# Antibody design review: an ABM domain-containing protein from Bdelloidea

The target is an ABM domain-containing protein from Bdelloidea, with the sequence: MSSSTVVVVAHVYCRADQMENILSVLRTLTAATRTEPGCIKYDLHQDLSDEKHLTFIEEWENEEALKLHFRTEHFKHGNEQIQAASAKPVEIFKYKKLL

The starting antibody Fv, numbered sequentially along each chain, is: VH: QVQLQQSDAELVKPGASVKISCKASGYTFTNYFMHWVKQKPEQGLEWIGYIFPGSGSTKYNEKFKGKATLTADKSSSTAYMQLNSLTSEDSAVYFCKMRPYEYWGQGTTLTVSS VL: DIVMTQSQKFMSTSLGNRVSVTCKASQNIFEFFAWFQQKPGQSPKTLIYSADVLESGVPDRFTGSGSGTDFTLTINNVQSEDLAEYFCQQSKTAQLTFGGGTKLEIK

Predicted structure:
């Protein structure tokens, strides 16, 4: 039986004055991340009831692929800018895909 | 090859202000966050704040709001921290550090003495 | 705020031994974690970043492990130059927080 994929849900709560800046950063981050080996899905969503609440839904082939993602230049750079633009800490959840 | 060169030690009187510099080289200054950290003898490391030189965006530890002001000069690749209304509690070694690669400056010792 | 706790303030060992320094985070910080070495009168030196990635130029007798809330720095074959204080740092949030430090002594 092959290893389960890893699903990541990451919530970003953007400060009101940073929306244009953060979306530009996230566009670049998403494009680069989608070229990584082991990236199955990397999609950014906006909460329909709170436009400042952005959510990544990601899928990775395994834990190692996700670990390598955290080491990329585009992730390190993007994460710092995301943190700088956030109203509260980013919330990150990791899941084993069951079904 | 990343280097963060900080300004020399300072000896100042209570009530004065001081401006500590951190000159960056070996990377694109405007693309990375610059953080500032305070270290007192026998106390741990304490985060002061950051600046993103590309936009001038800053964030401060609540304890240092009003005490510290962070700025950056893109043309000289230099970050600055101004500390105001100095007291003996401000005597410490201050470090700049860049993220995400975790490089540290050599530190600047500030002594506030009456 | 994310609190980083190093429960051992002092550790003592002999040359050639293996020692482990631990650090606990008050909440899940994934792998947004680093270890620093600081010798008296010097600035901190990065040993490990991203929880287990060895910084360039650091001897491979240093290893980092853990994720989430529990992190360990292991020093194999302790050398005299390893006499230092070791600090942990979380970077999950923009506000960095640090452990209180662990001083390693060689008896």
């Amino acid at each position: 039986m092959s290893s389960s994929t890893v699903v990541v849900v990451a919530h970003v709560y953007c400060r009101a004055d940073q929306m244009e800046n953060i979306l530009s950063v996230l566009r670049t981050l998403t494009a680069a991340t989608r070229t990584e080996p082991g990236c199955i899905k990397y999609d950014l969503h906006q909460d329909l009831s709170d436009e400042k609440h952005l959510t990544f839904i990601e899928e990775w082939e395994n834990e190692e692929a996700l670990k390598l993602h955290f080491r990329t230049e585009h992730f390190k750079h993007g994460n710092e800018q995301i943190q700088a633009a956030s109203a509260k800490p980013v919330e990150i959840f990791k899941y084993k895909k069951l079904l | 090859q990343v280097q963060l060169q900080q300004s020399d030690a300072e000896l100042v009187k209570p009530g004065a202000s001081v401006k500590i510099s951190c000159k960056a080289s070996g990377y694109t200054f405007t693309n990375y966050f610059m953080h500032w950290v305070k270290q007192k003898p026998e106390q741990g490391l304490e985060w002061i704040g950051y600046i993103f030189p590309g936009s001038g965006s800053t964030k401060y530890n609540e304890k240092f709001k009003g005490k510290a002001t962070l700025t950056a000069d893109k043309s000289s690749s230099t970050a600055y921290m101004q500390l105001n209304s100095l007291t003996s509690e401000d005597s410490a070694v201050y470090f700049c550090k860049m993220r995400p690669y975790e490089y540290w400056g050599q530190g600047t010792t500030l002594t506030v003495s009456s | 705020d994310i609190v980083m706790t190093q429960s051992q303030k002092f550790m003592s060992t002999s040359l050639g031994n293996r020692v482990s320094v631990t650090c606990k985070a008050s909440q899940n910080i994934f792998e947004f974690f680093a270890w620093f070495q600081q010798k008296p009168g010097q600035s901190p030196k990065t040993l490990i970043y991203s929880a287990d990635v060895l910084e360039s130029g650091v001897p491979d007798r240093f290893t980092g492990s853990g994720s989430g809330t529990d992190f360990t720095l292991t020093i194999n074959n302790v050398q005299s130059e390893d006499l230092a204080e070791y600090f942990c740092q979380q970077s999950k949030t923009a506000q960095l927080t640090f452990g209180g430090g662990t001083k390693l002594e060689i008896k």

All structures and binding effects here are computed predictions, not measurements.

## The edges of the interface

The first candidate, heavy-chain Ser57Glu + light-chain Val53Arg, is predicted to bind more weakly than the starting design, which serves as the current lead. Ser57 in CDR-H2 only grazes target Arg15, while Val53 in CDR-L2 rests against target Arg71. Placing one arginine beside another may cause repulsion, but the candidate has no reliable pose and neither mutation is tested alone.

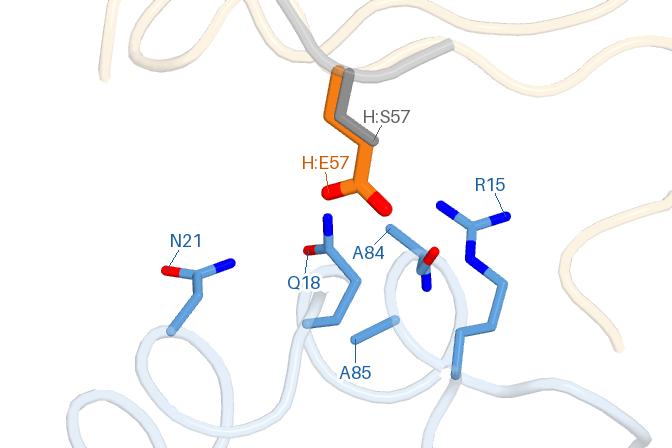
Heavy-chain Ser57Glu, laid onto the earlier pose near target Arg15, with the old side chain gray, the new one orange and target residues blue. In every panel, a dashed line is a polar contact in that particular model; only those that persist from model to model count as bonds in the text.

Heavy-chain Tyr32Phe + light-chain Glu31Asn + light-chain Tyr49Arg is a poorer predicted binder. Tyr32 has no stable contact and Glu31 just brushes target Phe70, but the framework residue Tyr49 lies against target Lys76. Arginine there would bring like charges together, one possible reason why the modelled placement becomes uncertain.

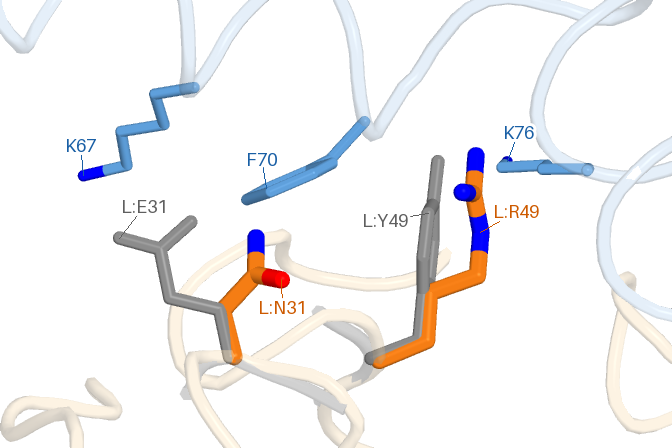
Light-chain Tyr49Arg and Glu31Asn, laid onto the earlier pose near target Lys67, Phe70 and Lys76.

## The aromatic contacts and their neighbours

Heavy-chain Phe33Asp + light-chain Phe32Tyr + light-chain Thr93Ile is predicted to bind worse. In the current lead, Phe33 covers target Glu80, Gln81 and Ala84, Phe32 sits among target Phe70, Phe75 and Ile92, and Thr93 meets target Pro89. No dependable pose emerges, perhaps because the aspartate faces a glutamate or the added hydroxyl enters a nonpolar patch.

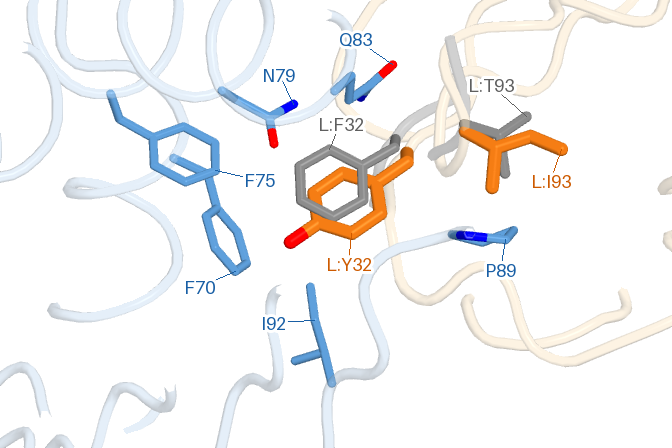
Light-chain Phe32Tyr and Thr93Ile, laid onto the earlier pose near target Phe70, Phe75, Pro89 and Ile92.

Predicted binding is weaker with heavy-chain Phe33Tyr + Tyr50Glu + Arg99Trp. Besides altering Phe33, this replaces Tyr50, which hydrogen-bonds to the backbone of target Ala84, and Arg99 in CDR-H3, which forms a salt bridge with target Glu80. Tryptophan cannot supply that charge, though the unsettled model cannot show which change matters most.

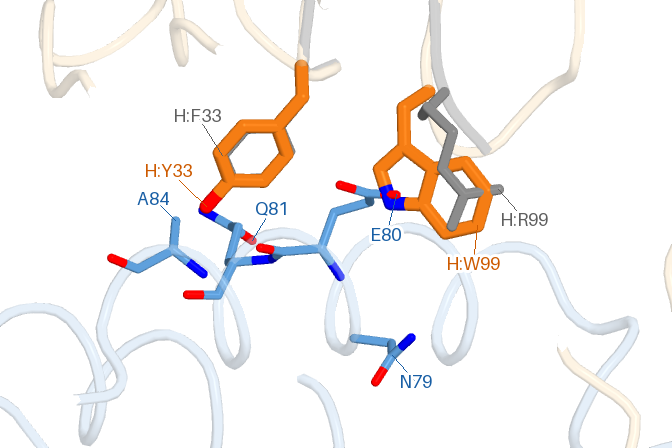
Heavy-chain Phe33Tyr and Arg99Trp, laid onto the earlier pose near target Glu80, Gln81 and Ala84.

Light-chain Phe32Leu, on its own, is predicted to bind more weakly. Leucine keeps this CDR-L1 position hydrophobic, yet the complex is no longer modelled with confidence. The patch formed by target Phe70, Phe75 and Ile92 probably needs the size and flat face of the phenyl ring.

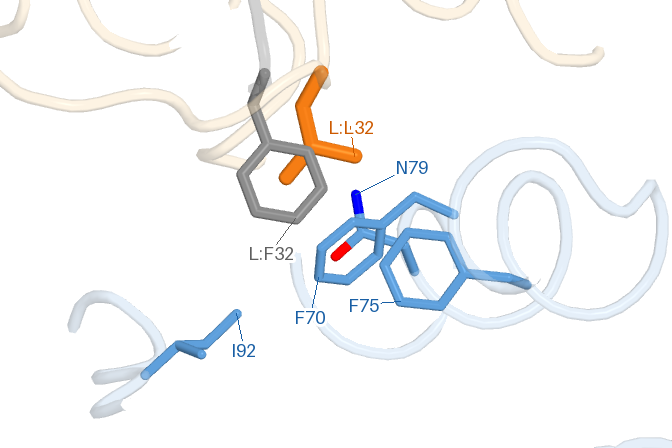
Light-chain Phe32Leu beside target Phe70, Phe75 and Ile92.

Light-chain Thr93Phe gives a poorer predicted binder. The small threonine in CDR-L3 fits against target Pro89, whereas the phenylalanine version finds no convincing pose. Together with the earlier isoleucine, this suggests that the site suits a compact, partly polar side chain.

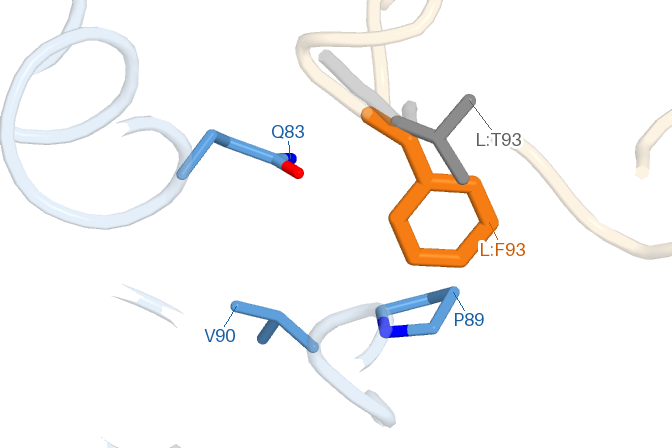
Light-chain Thr93Phe beside target Gln83, Pro89 and Val90.

With heavy-chain Phe33Tyr alone, the antibody is predicted to bind worse and its placement is unclear. The only addition is a hydroxyl on the CDR-H1 ring that covers target Glu80, Gln81 and Ala84. The fit against this helix may be too close for an extra polar group, and this mutation could by itself account for the earlier result with Tyr50Glu + Arg99Trp.

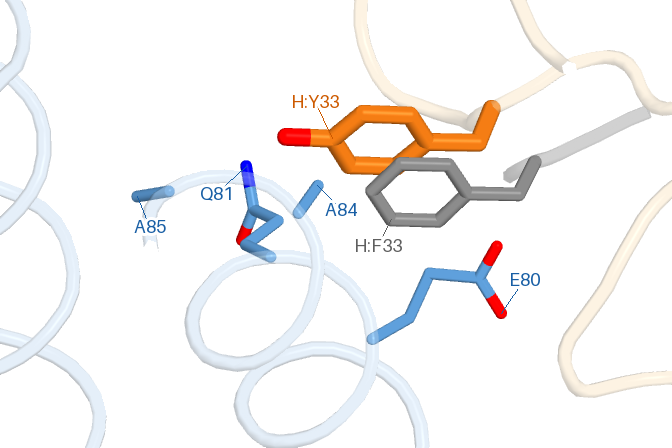
Heavy-chain Phe33Tyr beside target Glu80, Gln81 and Ala84.

Heavy-chain Asn31Ser + heavy-chain Phe52Leu + light-chain Phe30Gly is predicted to bind more weakly. Asn31 and Phe52 only skim target His77 and Gln81, respectively, while Phe30 lies on the target strand at Ile92 and Lys94. Removing that ring is the likeliest cost, although no trustworthy pose or single mutation confirms it.

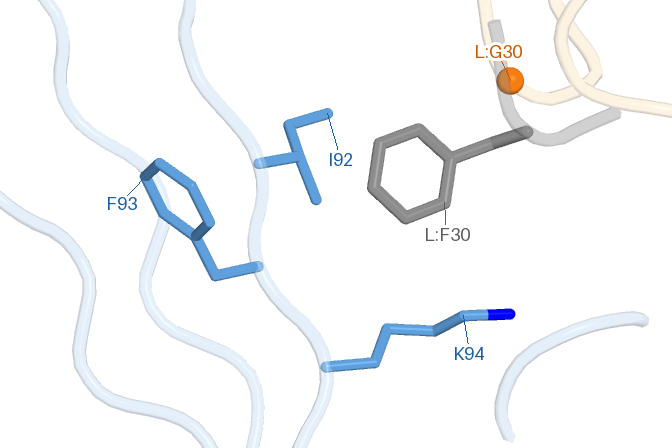
Light-chain Phe30Gly beside target Ile92, Phe93 and Lys94.

## The polar rim

Heavy-chain Tyr101Phe + light-chain Glu31Asp is a poorer predicted binder, with no well-defined pose. Tyr101 in CDR-H3 leans on target Glu73 and Lys76 and hydrogen-bonds to Glu73. Phenylalanine keeps the ring but lacks the hydroxyl, a plausible loss, though the shorter acid at light-chain position 31 may also contribute.

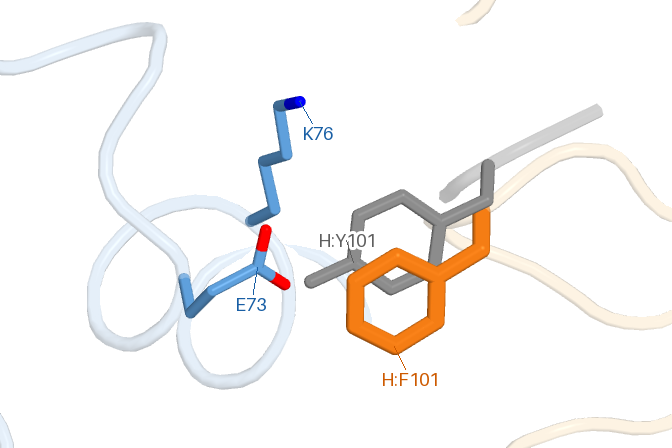
Heavy-chain Tyr101Phe beside target Glu73 and Lys76.

The single mutation light-chain Glu31Ser is predicted to bind worse, again without a secure placement. Glu31 makes only glancing contact with target Phe70, so its contacts do not explain the result. A long acidic side chain may suit nearby lysines such as target Lys67, which would also fit the candidates carrying asparagine and aspartate here.

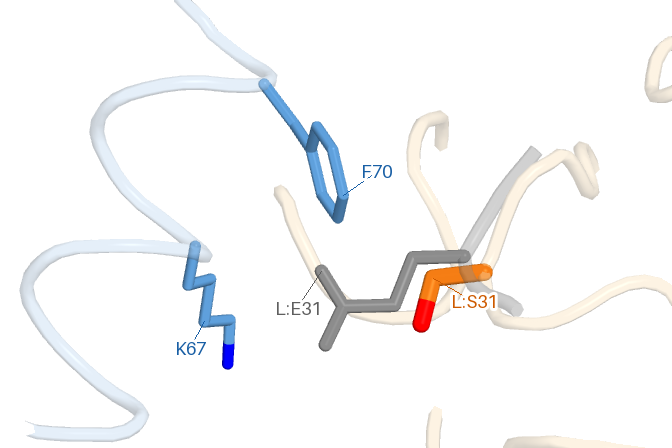
Light-chain Glu31Ser, laid onto the earlier pose near target Lys67 and Phe70.

## CDR-L3 and CDR-H2 around target Gln81 to Ala84

Heavy-chain Tyr32Asp + light-chain Phe32Tyr + light-chain Ser91Asp is predicted to bind more weakly. Tyr32 makes no lasting contact, and Ser91 has a backbone hydrogen bond with target Gln83 that need not depend on its side chain. The pose is unresolved, and either the new charges or the hydroxyl facing target Phe70 and Phe75 could be responsible.

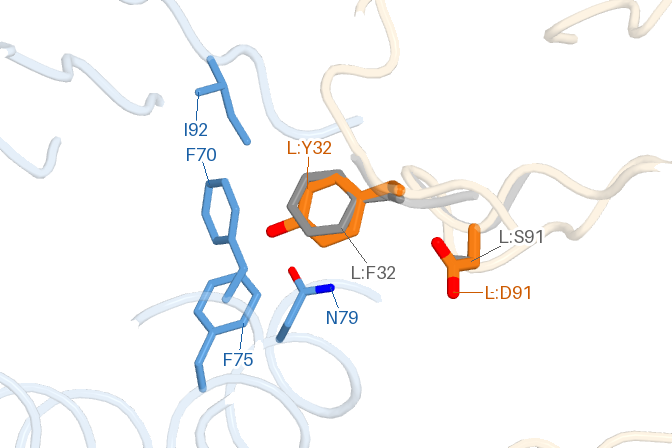
Light-chain Phe32Tyr and Ser91Asp, laid onto the earlier pose near target Phe70, Phe75 and Ile92.

Heavy-chain Ser57Asp + light-chain Lys92Met + light-chain Ala94Leu is predicted to bind more tightly and becomes the current lead. Asp57 turns a marginal contact with target Arg15 into a salt bridge. Met92 makes a backbone hydrogen bond with target Gln83, which the lysine hardly reached. Leu94 spreads over target Gln83 and Ala84, without the backbone bond that alanine had to Gln83.

Light-chain Ser91 also loses its bond to target Gln83, and heavy-chain Phe33 and Tyr50 stop packing against target Gln81 and Ala84, respectively. The new charge pair and larger nonpolar surface presumably outweigh these losses, but the credit belongs to the set.

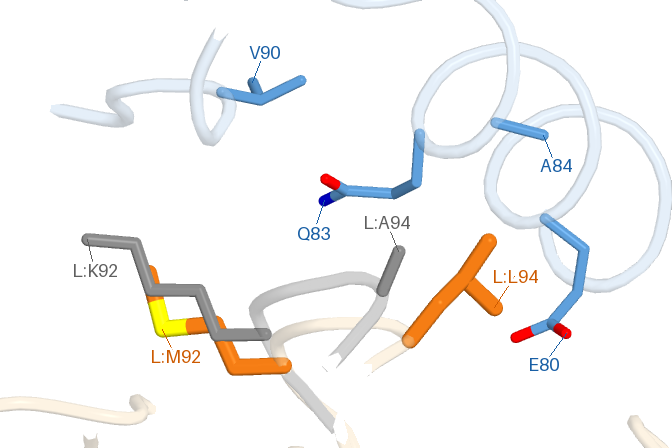
Light-chain Ala94Leu and Lys92Met beside target Glu80, Gln83, Ala84 and Val90.

Light-chain Met92Leu leaves predicted binding about the same and is not adopted. The hydrogen bond with target Gln83 persists, as expected for one made through the backbone. Light-chain Glu31 picks up a salt bridge with target Lys94, to no evident net benefit.

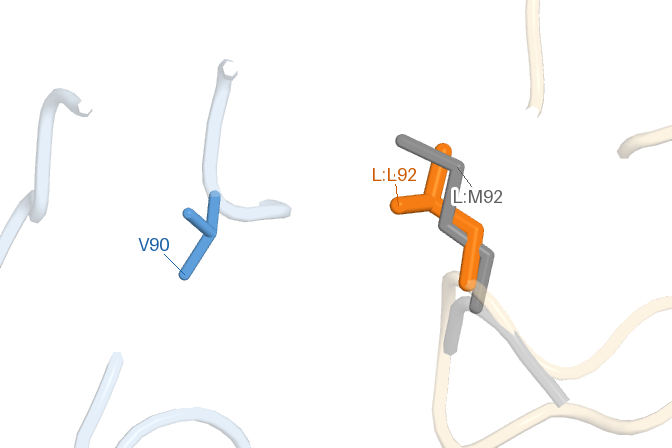
Light-chain Met92Leu beside target Val90.

Heavy-chain Gly54Lys + Ser55Asn is a better predicted binder, and both mutations enter the current lead. Neither original residue holds a steady contact. The long lysine now reaches from CDR-H2 to hydrogen-bond with target Gln81, while Asn55 stays unengaged. That bond is the visible gain, but an effect of either mutation on loop shape remains possible.

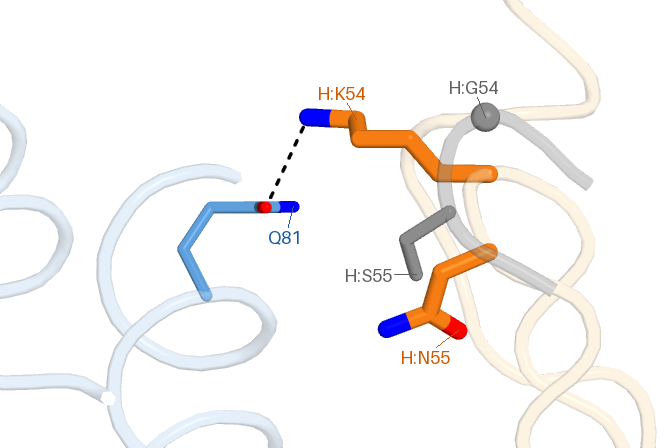
Heavy-chain Gly54Lys and Ser55Asn near target Gln81.

## The helical face from target Lys67 to Glu80

Heavy-chain Phe33Leu + light-chain Phe32Asn + light-chain Asp52Ser is predicted to bind far worse. In the current lead, Phe33 contacts target Glu80, Gln83 and Ala84, Phe32 contacts target Ile92, and Asp52 pairs with target Lys67. No credible pose remains. Losing both rings is the probable cause, since each position has already proved sensitive to a single mutation.

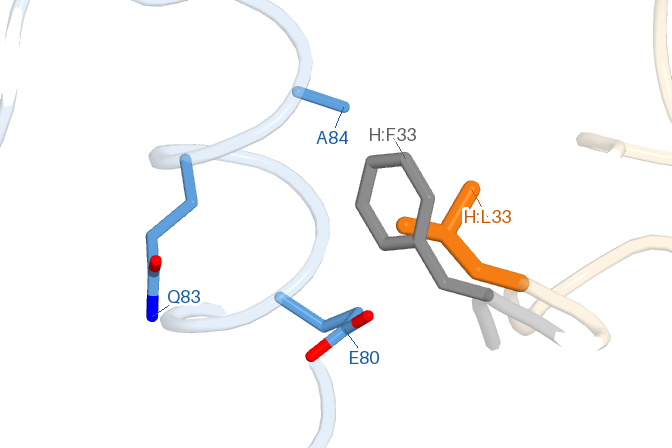
Heavy-chain Phe33Leu beside target Glu80, Gln83 and Ala84.

Predicted binding is essentially unchanged with heavy-chain Phe52Val + Pro100Lys, so the current lead stays. Valine gives up the ring's contact with target Ala84. Lys100 trades proline's packing against target Lys76 and Glu80 for a salt bridge with target Glu73, and heavy-chain Tyr32 also engages Glu73 and Lys76.

Meanwhile, heavy-chain Asp57 and Arg99 lose their salt bridges with target Arg15 and Glu80, and heavy-chain Tyr101 loses its hydrogen bond to target Glu73. The gains and losses appear to cancel.

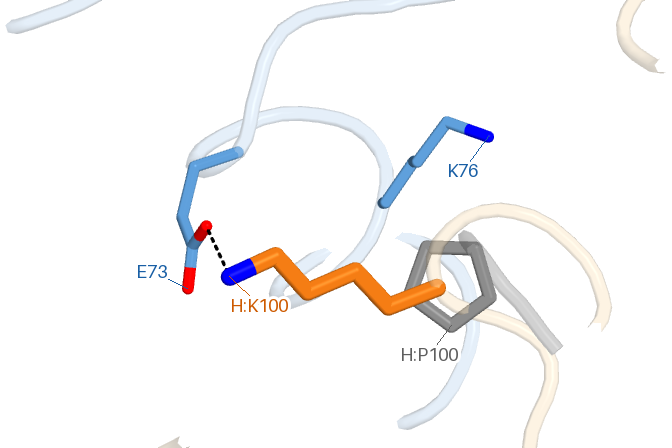
Heavy-chain Pro100Lys beside target Glu73 and Lys76, with the old binder laid onto the new pose.

Heavy-chain Tyr32Leu is predicted to bind better and is carried into the current lead. By now Tyr32 presses on target His77 and Glu80, whereas leucine only grazes His77. The gains lie elsewhere: light-chain Ser50 packs against target Arg71 and forms a backbone hydrogen bond with it, and light-chain Met92 reaches target Ile92.

A smaller side chain may let the light chain settle closer. The earlier phenylalanine and aspartate at this position came with other mutations on a different lead, so they do not test that idea.

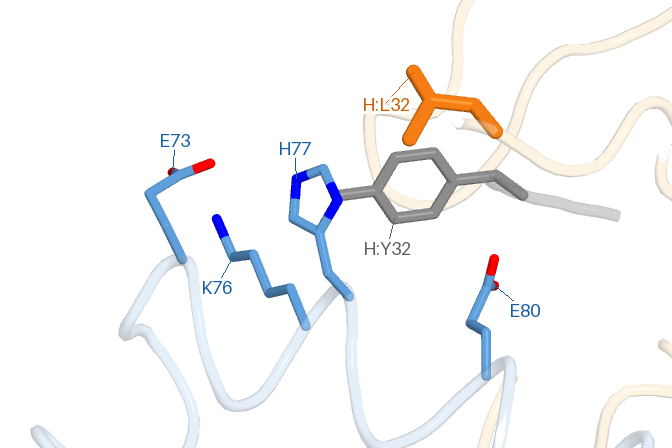
Heavy-chain Tyr32Leu beside target Glu73, Lys76, His77 and Glu80.

Light-chain Asp52Gly makes no clear difference to predicted binding and is not kept. The salt bridge from Asp52, now with target Arg71, disappears, while light-chain Glu31 gains one with target Lys67. This basic edge seems able to use an acid from either loop.

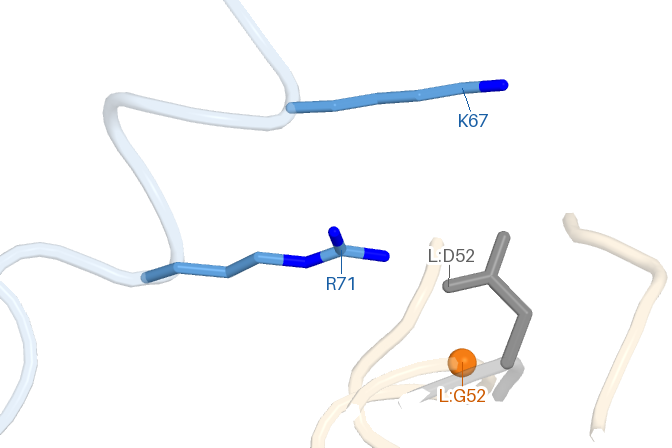
Light-chain Asp52Gly beside target Lys67 and Arg71.

## The whole interface

The best design carries heavy-chain Tyr32Leu + Gly54Lys + Ser55Asn + Ser57Asp and light-chain Lys92Met + Ala94Leu. It is predicted to bind far more tightly than the starting design, and its interface is modelled with confidence.

Its sequence is: VH: QVQLQQSDAELVKPGASVKISCKASGYTFTNLFMHWVKQKPEQGLEWIGYIFPKNGDTKYNEKFKGKATLTADKSSSTAYMQLNSLTSEDSAVYFCKMRPYEYWGQGTTLTVSS VL: DIVMTQSQKFMSTSLGNRVSVTCKASQNIFEFFAWFQQKPGQSPKTLIYSADVLESGVPDRFTGSGSGTDFTLTINNVQSEDLAEYFCQQSMTLQLTFGGGTKLEIK

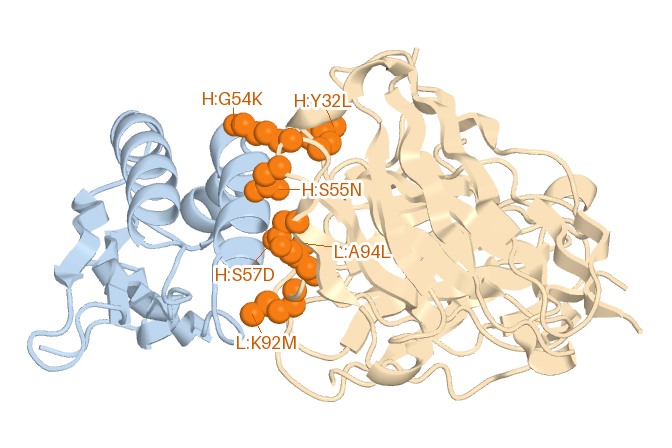
The final complex, with the target pale blue, the binder pale orange and side chains that differ from the start as orange spheres.

The predictions favor phenylalanine at heavy-chain 33, against target Glu80, Gln81 and Ala84, and at light-chain 32, against target Phe70 and Phe75. Light-chain Phe30 extends that cover to target Ile92 and Lys94, though it is never mutated alone. In CDR-L3, they favor methionine or leucine at 92, threonine at 93 and, as part of a set, leucine at 94 over target Glu80, Gln83 and Ala84.

Around this core, the favored design matches the target's polar groups. Heavy-chain Asp57 pairs with target Arg15, heavy-chain Arg99 with target Glu80, and heavy-chain Tyr101 hydrogen-bonds to target Glu73 and His77. Light-chain Asp52 pairs with target Arg71 but appears replaceable, whereas light-chain Glu31 is worth keeping despite its sparse contacts. Leucine is preferred to tyrosine at heavy-chain 32. The bond from heavy-chain Lys54 to target Gln81 is absent from the final model, so its role is uncertain.

The predictions argue against even conservative changes to heavy-chain Phe33 or light-chain Phe32, and against a bulky ring at light-chain 93. More tentatively, they disfavor arginine at light-chain 49 or 53, where it would face target Lys76 or Arg71.